Designing a minibinder against Listeria booriae acyl carrier protein

Target, acyl carrier protein from Listeria booriae: MKNNIDNIIIKAIEKVTRNYNVLELNEDDTLEAFGIKSILLFSFITELESSLNIEFNPIDISPLNFESISAVRLLIKKYVTSI

Starting minibinder: SRRALQRLAKRLIREYMEAHPLSAKENRLLNNIAWAIDVIVEYKEKIDAGDEDEEEHARLLRVAEERLEQLLEMLEDRGHVDIVRAIRRIVRRI

Predicted complex (target, then binder):
Amino acid sequence: MKNNIDNIIIKAIEKVTRNYNVLELNEDDTLEAFGIKSILLFSFITELESSLNIEFNPIDISPLNFESISAVRLLIKKYVTSI
Amino acid sequence: SRRALQRLAKRLIREYMEAHPLSAKENRLLNNIAWAIDVIVEYKEKIDAGDEDEEEHARLLRVAEERLEQLLEMLEDRGHVDIVRAIRRIVRRI
Repeated sequence: MKNNIDNIIIKAIEKVTRNYNVLELNEDDTLEAFGIKSILLFSFITELESSLNIEFNPIDISPLNFESISAVRLLIKKYVTSI
Repeated sequence: SRRALQRLAKRLIREYMEAHPLSAKENRLLNNIAWAIDVIVEYKEKIDAGDEDEEEHARLLRVAEERLEQLLEMLEDRGHVDIVRAIRRIVRRI
């Protein structure tokens, strides 16, 4: 069963890439594998902030924190513990 | 040109990182500053080109500019005043 965090990540990927065929998130998937790198990665981060109604600390915005789906989940959990 | 200013800022960042003993946090701040500059340039180019989605591009540009200023303040607070001042001068012209 998908959790709320995963649904938010999927919707952000779909919106940024305009590809609405994202059915599941595997732990080791990279955002690059979905076509999200460089400029699109910035758009993805911004979309996450909007969807979660949060503002990531600028120092948390780094390639390591957004390298994989598992890294993205961990970062989001730092800001939203009840989802 | 905007691209030439972008390349100058990134060269100054790289040269600064090579010339100074920086912590992992400071290296990450400088890399993120370079990334924010890339984003600013890209969205300014898209807006000038008249691409569709201008409102979204303008929003993303404002976010990137805010992020850059936050990063510059963090680096300046750690004492790296000269590189921050140089970057601000270049970005103002972009």

All structures and binding effects here are model predictions, and experiments might show something different.

1. The first candidate made the binder edits Asn32→His, Gln70→Glu and Leu71→Gln. Asn32, on helix 2, had hydrogen-bonded to the backbone of target Ile61, while the other two, on helix 3, lay against target Pro58. It was predicted to bind worse than the starting design, which remained the working design. Its placement was uncertain, but histidine may have fitted the backbone bond poorly.

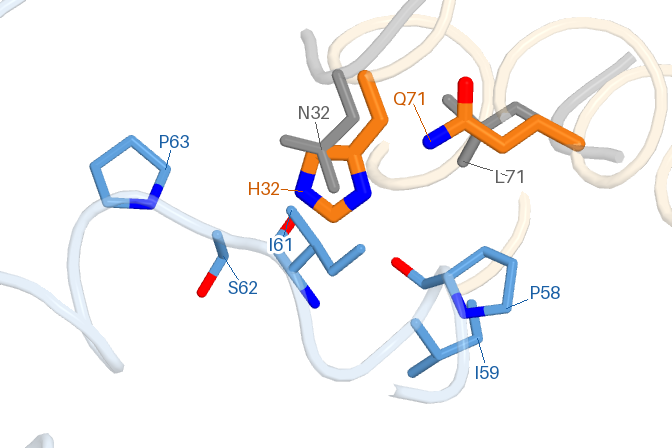
Binder edits Asn32→His and Leu71→Gln near target Pro58 and Ile61, with old side chains gray, new ones orange and target residues blue. Throughout, dashed lines are the polar contacts of just the one model drawn; the description keeps to bonds found in a majority of the models.

2. Val39→Ile, Asp53→His and Arg67→Met came next. Binder Val39 had touched target Ile39 and Phe42, and Asp53, in a loop, had formed a salt bridge with target Arg18. Binder Arg67 had paired with target Glu49 and rested on target Phe42 and Ile61. The combination was computed to be unfavorable and was dropped. No reliable pose emerged, though removing the charges behind both salt bridges was a plausible cause.

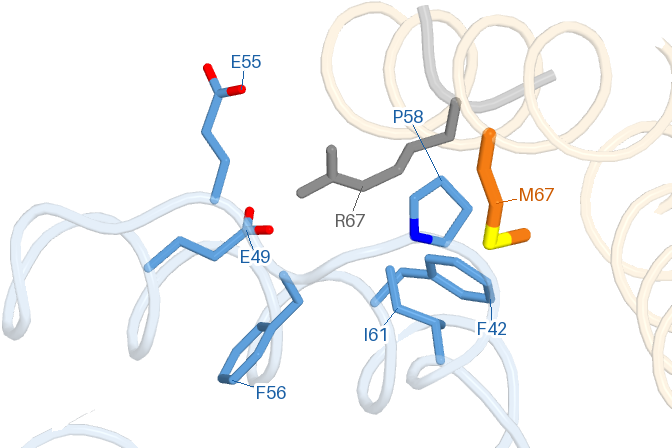
Binder edit Arg67→Met near target Phe42, Glu49 and Ile61.

3. This candidate carried Arg28→Lys, Tyr43→Ile and Leu71→Asn. Binder Arg28 had grazed target Ile59, Tyr43 had touched target Ile39 and hydrogen-bonded to target Ser43, and Leu71 had met target Pro58. Predicted binding was essentially unchanged, so the working design stood. Binder Lys28 settled against target Ile59, Ile43 kept only the contact with target Ile39, and Asn71 bonded to the backbone of target Pro58. Gains and losses may have balanced.

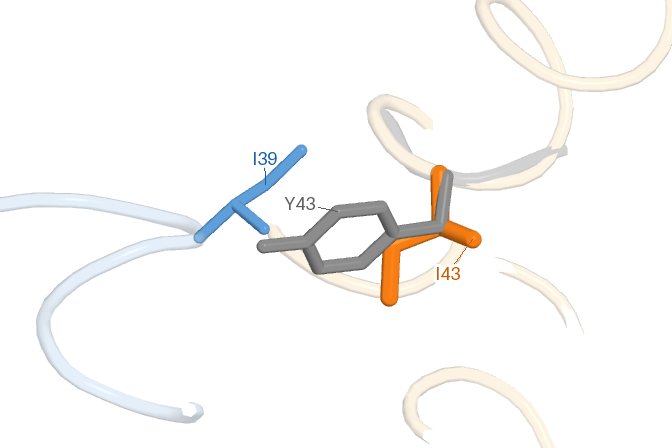
Binder edit Tyr43→Ile beside target Ile39, with the old binder superimposed on the new pose.

4. Arg28→Tyr and Gln70→Met altered the binder beside target Ile59 and Pro58, respectively. Trp35→Ser replaced a helix 2 ring nestled among target Leu41, Phe42, Ile45 and Ile61. The candidate was predicted to bind worse and was discarded. Its pose was unresolved, but a small polar serine would be expected to leave that hydrophobic patch largely uncovered.

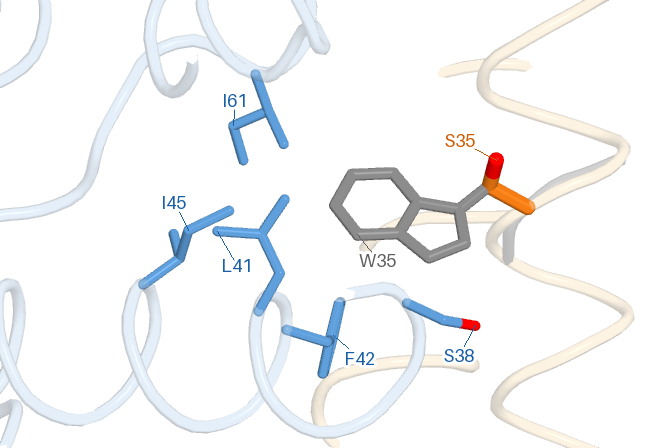
Binder edit Trp35→Ser near target Leu41, Phe42, Ile45 and Ile61, with the variant overlaid on the earlier pose.

5. The next edits were Lys25→Tyr, Leu29→Ala and Val63→Ile. Binder Lys25 had lain against target Ile59, Leu29 had no lasting contact, and Val63 had touched target Phe42. Together they were computed to be favorable, and this became the working design. Binder Tyr25 stayed on target Ile59, which Ala29 brushed, and Ile63 reached target Thr46 as well as Phe42. Binder Tyr43 exchanged its bond to target Ser43 for packing on target Phe42. Fuller nonpolar coverage probably helped, although no edit could be credited alone.

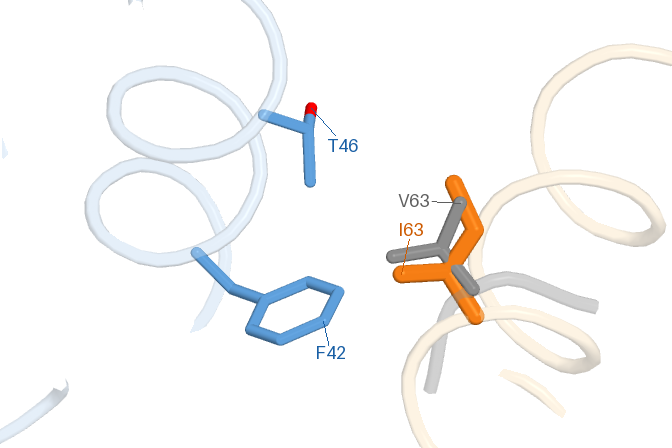
Binder edit Val63→Ile beside target Phe42 and Thr46.

6. Tyr43→Phe, Lys46→Leu and Arg59→Glu followed. Binder Tyr43 had covered target Ile39 and Phe42, Lys46 had touched target Ile39, and Arg59 had skimmed target Thr46. The candidate was predicted to bind better, and all three edits entered the working design. Binder Phe43 and Leu46 preserved their predecessors' contacts, while Glu59 made no steady ones. Removing a hydroxyl and a charge beside target Ile39 may have made that greasy surface easier to bury.

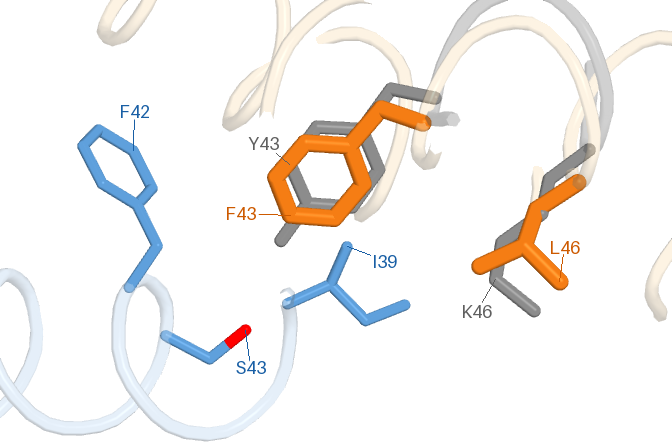
Binder edits Tyr43→Phe and Lys46→Leu near target Ile39, Phe42 and Ser43.

7. This candidate combined Trp35→Met, Phe43→Ile and Leu46→Tyr. Binder Trp35 now spanned target Leu41, Phe42, Ile45, Ile61, Ser62 and Pro63. The other two had shared target Ile39, with binder Phe43 also on target Phe42. The set was computed to be strongly unfavorable and was rejected, with no dependable pose. Isoleucine at binder position 43 had been tolerated in candidate 3, so suspicion fell more on the other edits, especially the loss of tryptophan's broad ring.

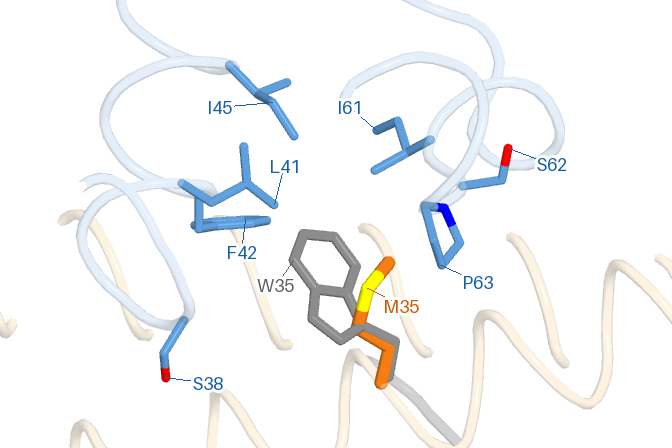
Binder edit Trp35→Met near target Leu41, Phe42, Ile45 and Ile61.

8. Arg28→Gln, Trp35→Phe and Phe43→Tyr changed the binder's contact with target Ile59, its ring in the hydrophobic patch, and its cover over target Ile39 and Phe42. This candidate was predicted to bind worse and was set aside. Binder Gln28 gained a hydrogen bond to the backbone of target Ile59, and Tyr43 bonded to target Ser43 and the backbone of target Ile39. However, binder Phe35 touched only target Pro63, and Leu46 left target Ile39. The new bonds apparently could not repay the lost packing.

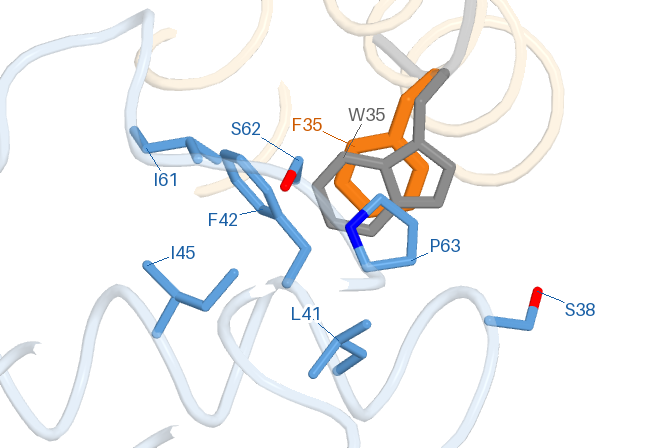
Binder edit Trp35→Phe near target Leu41, Phe42, Ile61 and Pro63.

9. Tyr25→Phe, Glu42→Tyr and Arg67→Asn were made together. Binder Tyr25 had rested on target Ile59, and Glu42 had hydrogen-bonded to target Ser38 while touching target Ile39. Binder Arg67 had formed salt bridges with target Glu49 and Glu55. Predicted to bind far worse, the candidate was dropped. Its placement was unreliable, but a short, neutral asparagine would be a poor substitute between those acidic side chains.

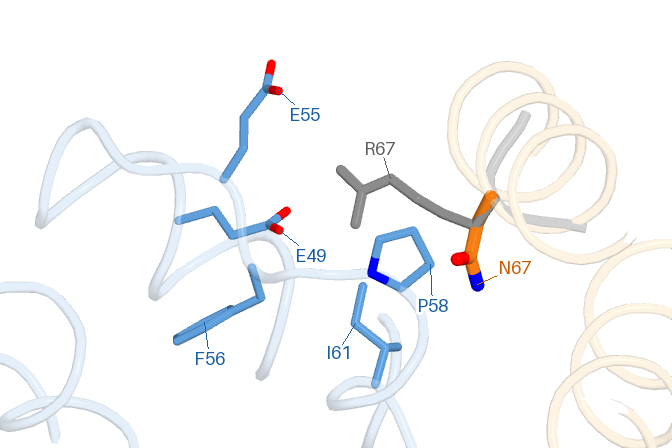
Binder edit Arg67→Asn near target Glu49, Glu55 and Ile61.

10. Tyr25→Arg, at the binder's contact with target Ile59, accompanied a repeat of Trp35→Phe in the hydrophobic patch and Phe43→Tyr over target Ile39 and Phe42. The result was computed to be very unfavorable, leaving the working design in place. Binder Arg25 still touched target Ile59, but Phe35 reached only target Leu41 and Pro63, and Tyr43 regained its hydrogen bonds while losing target Phe42. As in candidate 8, the smaller ring seemed unable to span the patch.

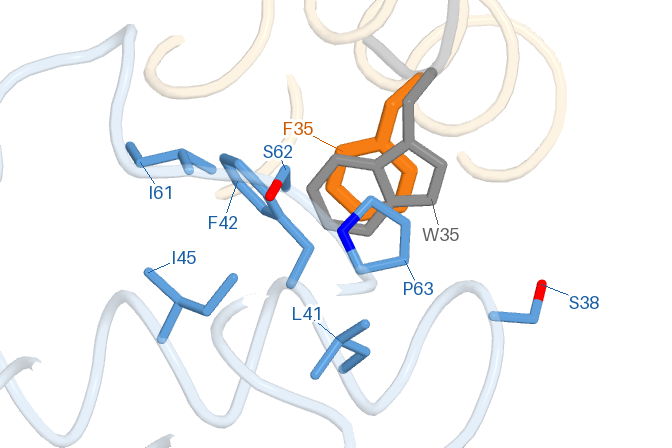
Binder edit Trp35→Phe among target Leu41, Phe42, Ile45 and Pro63.

11. The binder next received Arg28→Val, Val39→Arg and Arg67→Gln. The old residues had met, respectively, target Ile59, target Phe42, and the target's Glu49, Glu55 and Ile61. The candidate was predicted to bind much worse and went no further. With no trustworthy pose, the likely explanations were a bulky charge forced against target Phe42 and the loss of the charge that complemented the glutamates.

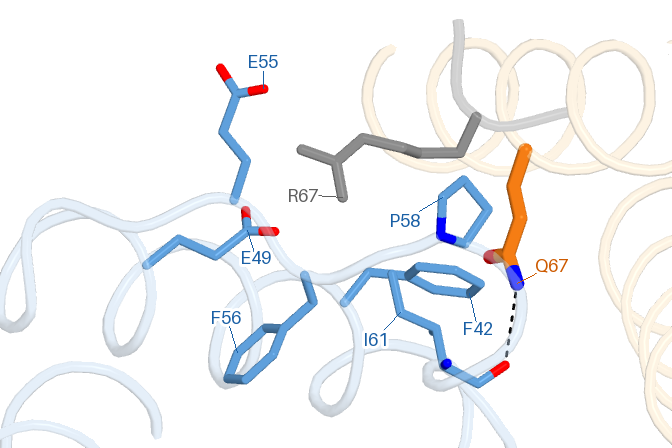
Binder edit Arg67→Gln near target Phe42, Glu49 and Glu55.

12. Asn32→Trp, Leu46→Phe and Arg67→Phe introduced aromatic rings. Binder Asn32 had hydrogen-bonded to the backbone of target Pro58 and Ile59, Leu46 had touched target Ile39, and Arg67 had bridged target Glu49 and Glu55. These edits were computed to be highly unfavorable and were not kept. The binder could not be placed with confidence, perhaps because large rings had replaced polar groups with specific partners.

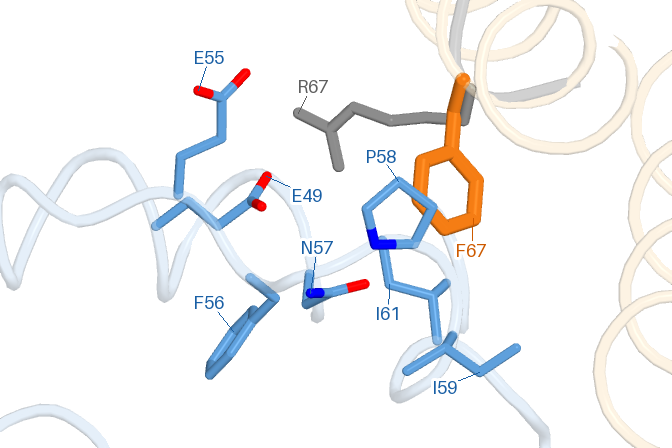
Binder edit Arg67→Phe near target Glu49, Glu55 and Pro58, with the variant overlaid on the earlier pose.

13. This candidate contained Phe43→Tyr, Ala64→Gly and Leu71→Tyr. Binder Phe43 and Ala64 had both touched target Phe42, and Leu71 had lain on target Pro58 and Ile59. It was predicted to bind far worse and was rejected, its pose in doubt. Glycine may have loosened helix 3 while removing a contacting methyl group, and tyrosine may have crowded target Pro58.

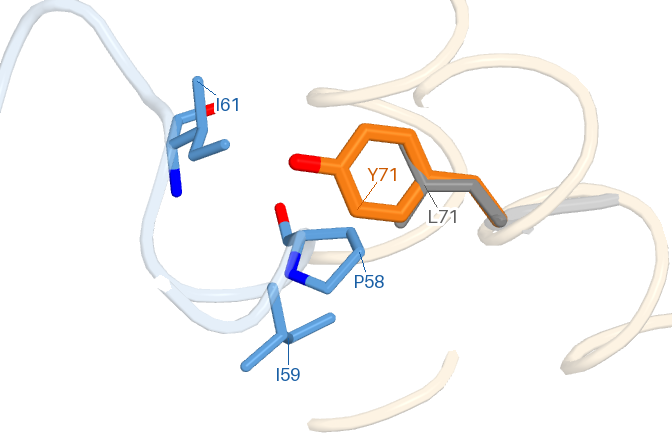
Binder edit Leu71→Tyr near target Pro58, Ile59 and Ile61, with the variant overlaid on the earlier pose.

14. Asp53→Leu, Leu60→Val and Leu71→Phe came next. Binder Asp53 had paired with target Arg18, Leu60 had covered target Phe42, Ser43 and Thr46, and Leu71 had touched target Pro58 and Ile59. The computed effect was strongly unfavorable, and the working design stayed. No convincing pose was found, but leucine could not form the salt bridge, and the shorter valine may have left a gap.

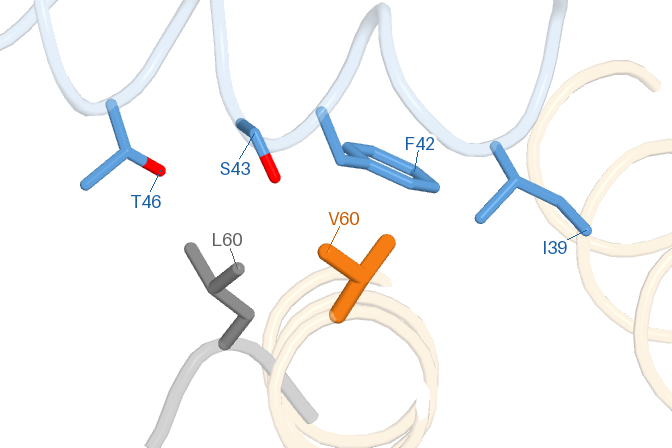
Binder edit Leu60→Val near target Phe42, Ser43 and Thr46.

15. Phe43→Tyr recurred, now with Ile63→Ala and Arg89→Glu. Binder Phe43 had packed against target Ile39 and Phe42, and Ile63 against target Phe42 and Thr46. Binder Arg89, on helix 4, had no regular partner on the target. The candidate was predicted to bind much worse and was discarded. Its geometry was uncertain, though alanine probably gave up useful packing. The restored tyrosine was also suspect, but had never been tested alone.

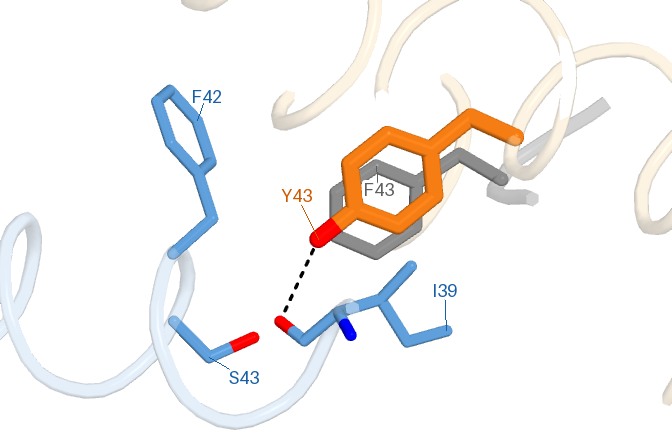
Binder edit Phe43→Tyr near target Ile39, Phe42 and Ser43.

16. Asn32→Asp, Leu46→Met and Leu60→Phe altered binder residues that had contacted, respectively, the backbone of target Pro58 and Ile59, target Ile39, and target Phe42, Ser43 and Thr46. The trio was computed to be very unfavorable and was left behind, without a credible pose. Aspartate lacks asparagine's hydrogen-bond donor and would repel backbone carbonyl oxygens, which offered one explanation. Phenylalanine may also have been too bulky.

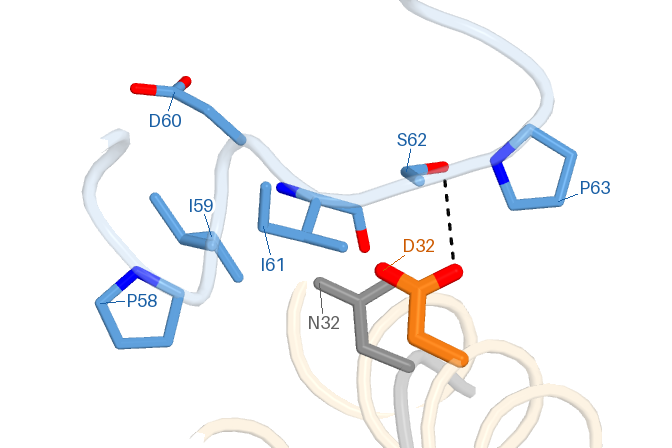
Binder edit Asn32→Asp near target Pro58, Ile59 and Ile61.

17. The edits here were Arg28→Met, Glu42→Arg and Arg67→Trp. Binder Arg28 had touched target Ile59, Glu42 had bonded to target Ser38, and Arg67 had paired with target Glu49 and Glu55. This candidate was predicted to bind far worse and was dropped. Binder Met28 kept its contact, and Trp67 packed against target Phe42, Pro58 and Ile61, also bonding to the Pro58 backbone. Yet those salt bridges and the serine bond vanished, and binder Trp35 lost target Phe42. The added packing seemed insufficient compensation.

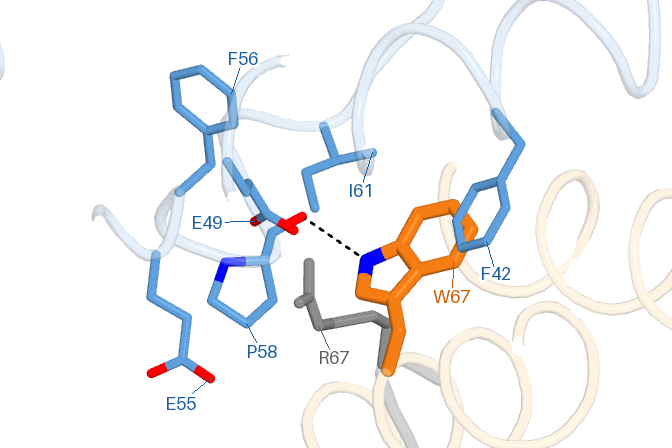
Binder edit Arg67→Trp near target Phe42, Glu49, Glu55 and Pro58.

18. Ala36→Leu on helix 2 was combined with Glu73→Gln and Met74→Arg on helix 3. Of the old binder residues, only Met74 had a steady contact, with target Ile59. The edits were computed to be favorable and were carried into the working design. Binder Leu36 reached target Phe42, Arg74 hydrogen-bonded to target Asn57 and lay on target Pro58, and Gln73 stayed clear. Binder Glu66 also ceased to sit near the like-charged target Glu55. Added packing and reduced repulsion could both have contributed.

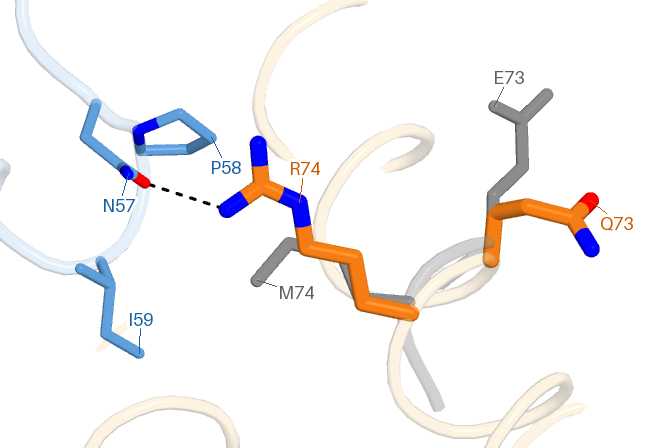
Binder edits Met74→Arg and Glu73→Gln, shown with target Asn57, Pro58 and Ile59.

19. This candidate made the edits Glu18→Arg, Arg28→Gln and Arg74→Met. Binder Glu18, on helix 1, had no persistent contact, Arg28 had touched target Ile59, and Arg74 had engaged target Asn57 and Pro58. The computed effect was about neutral, so the working design was retained. Binder Gln28 kept target Ile59, while neither Arg18 nor Met74 held a contact. This suggested that binder Arg74 was dispensable and that Leu36 might explain more of the previous gain, although the accompanying edits could have masked a loss.

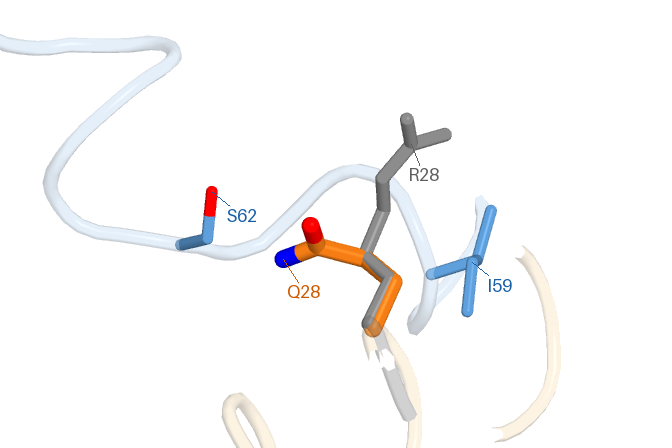
Binder edit Arg28→Gln near target Ile59 and Ser62.

The best design was candidate 18, which accumulated the edits of candidates 5, 6 and 18. It was predicted to bind far better than the starting design, with a confidently modelled interface.

Final sequence: SRRALQRLAKRLIREYMEAHPLSAYENRALNNIAWLIDVIVEFKELIDAGDEDEEEHAELLRIAEERLEQLLQRLEDRGHVDIVRAIRRIVRRI

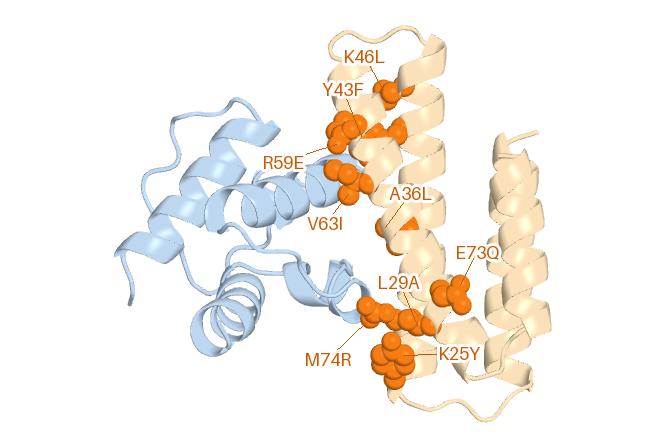
The final complex, with the target pale blue, the binder pale orange and side chains that differ from the start as orange spheres.

Although edits were always tested in groups, the predictions consistently favored close nonpolar coverage of the target's Phe42 and its neighbors. Binder Trp35 spanned target Leu41, Phe42, Ile45, Ile61 and Pro63, and every candidate with a smaller residue there was predicted to bind worse. Binder Leu36, Val39, Phe43, Ile63 and Ala64 surrounded target Phe42. Binder Phe43 and Leu46 covered target Ile39, Leu60 and Ile63 covered target Thr46, and Tyr25 and Leu71 lay on target Ile59.

Around this core, the predictions favored matched polar groups: binder Asn32 against the backbone of target Pro58, Ile59 and Ile61, binder Arg67 with target Glu49 and Glu55, and binder Asp53 with target Arg18. Binder positions 28 and 74 appeared more forgiving. The predictions argued against shrinking the core side chains, putting a charge against target Phe42, replacing binder Leu60 or Leu71 with aromatic rings, and trading the salt bridges or hydrophobic coverage for new contacts elsewhere.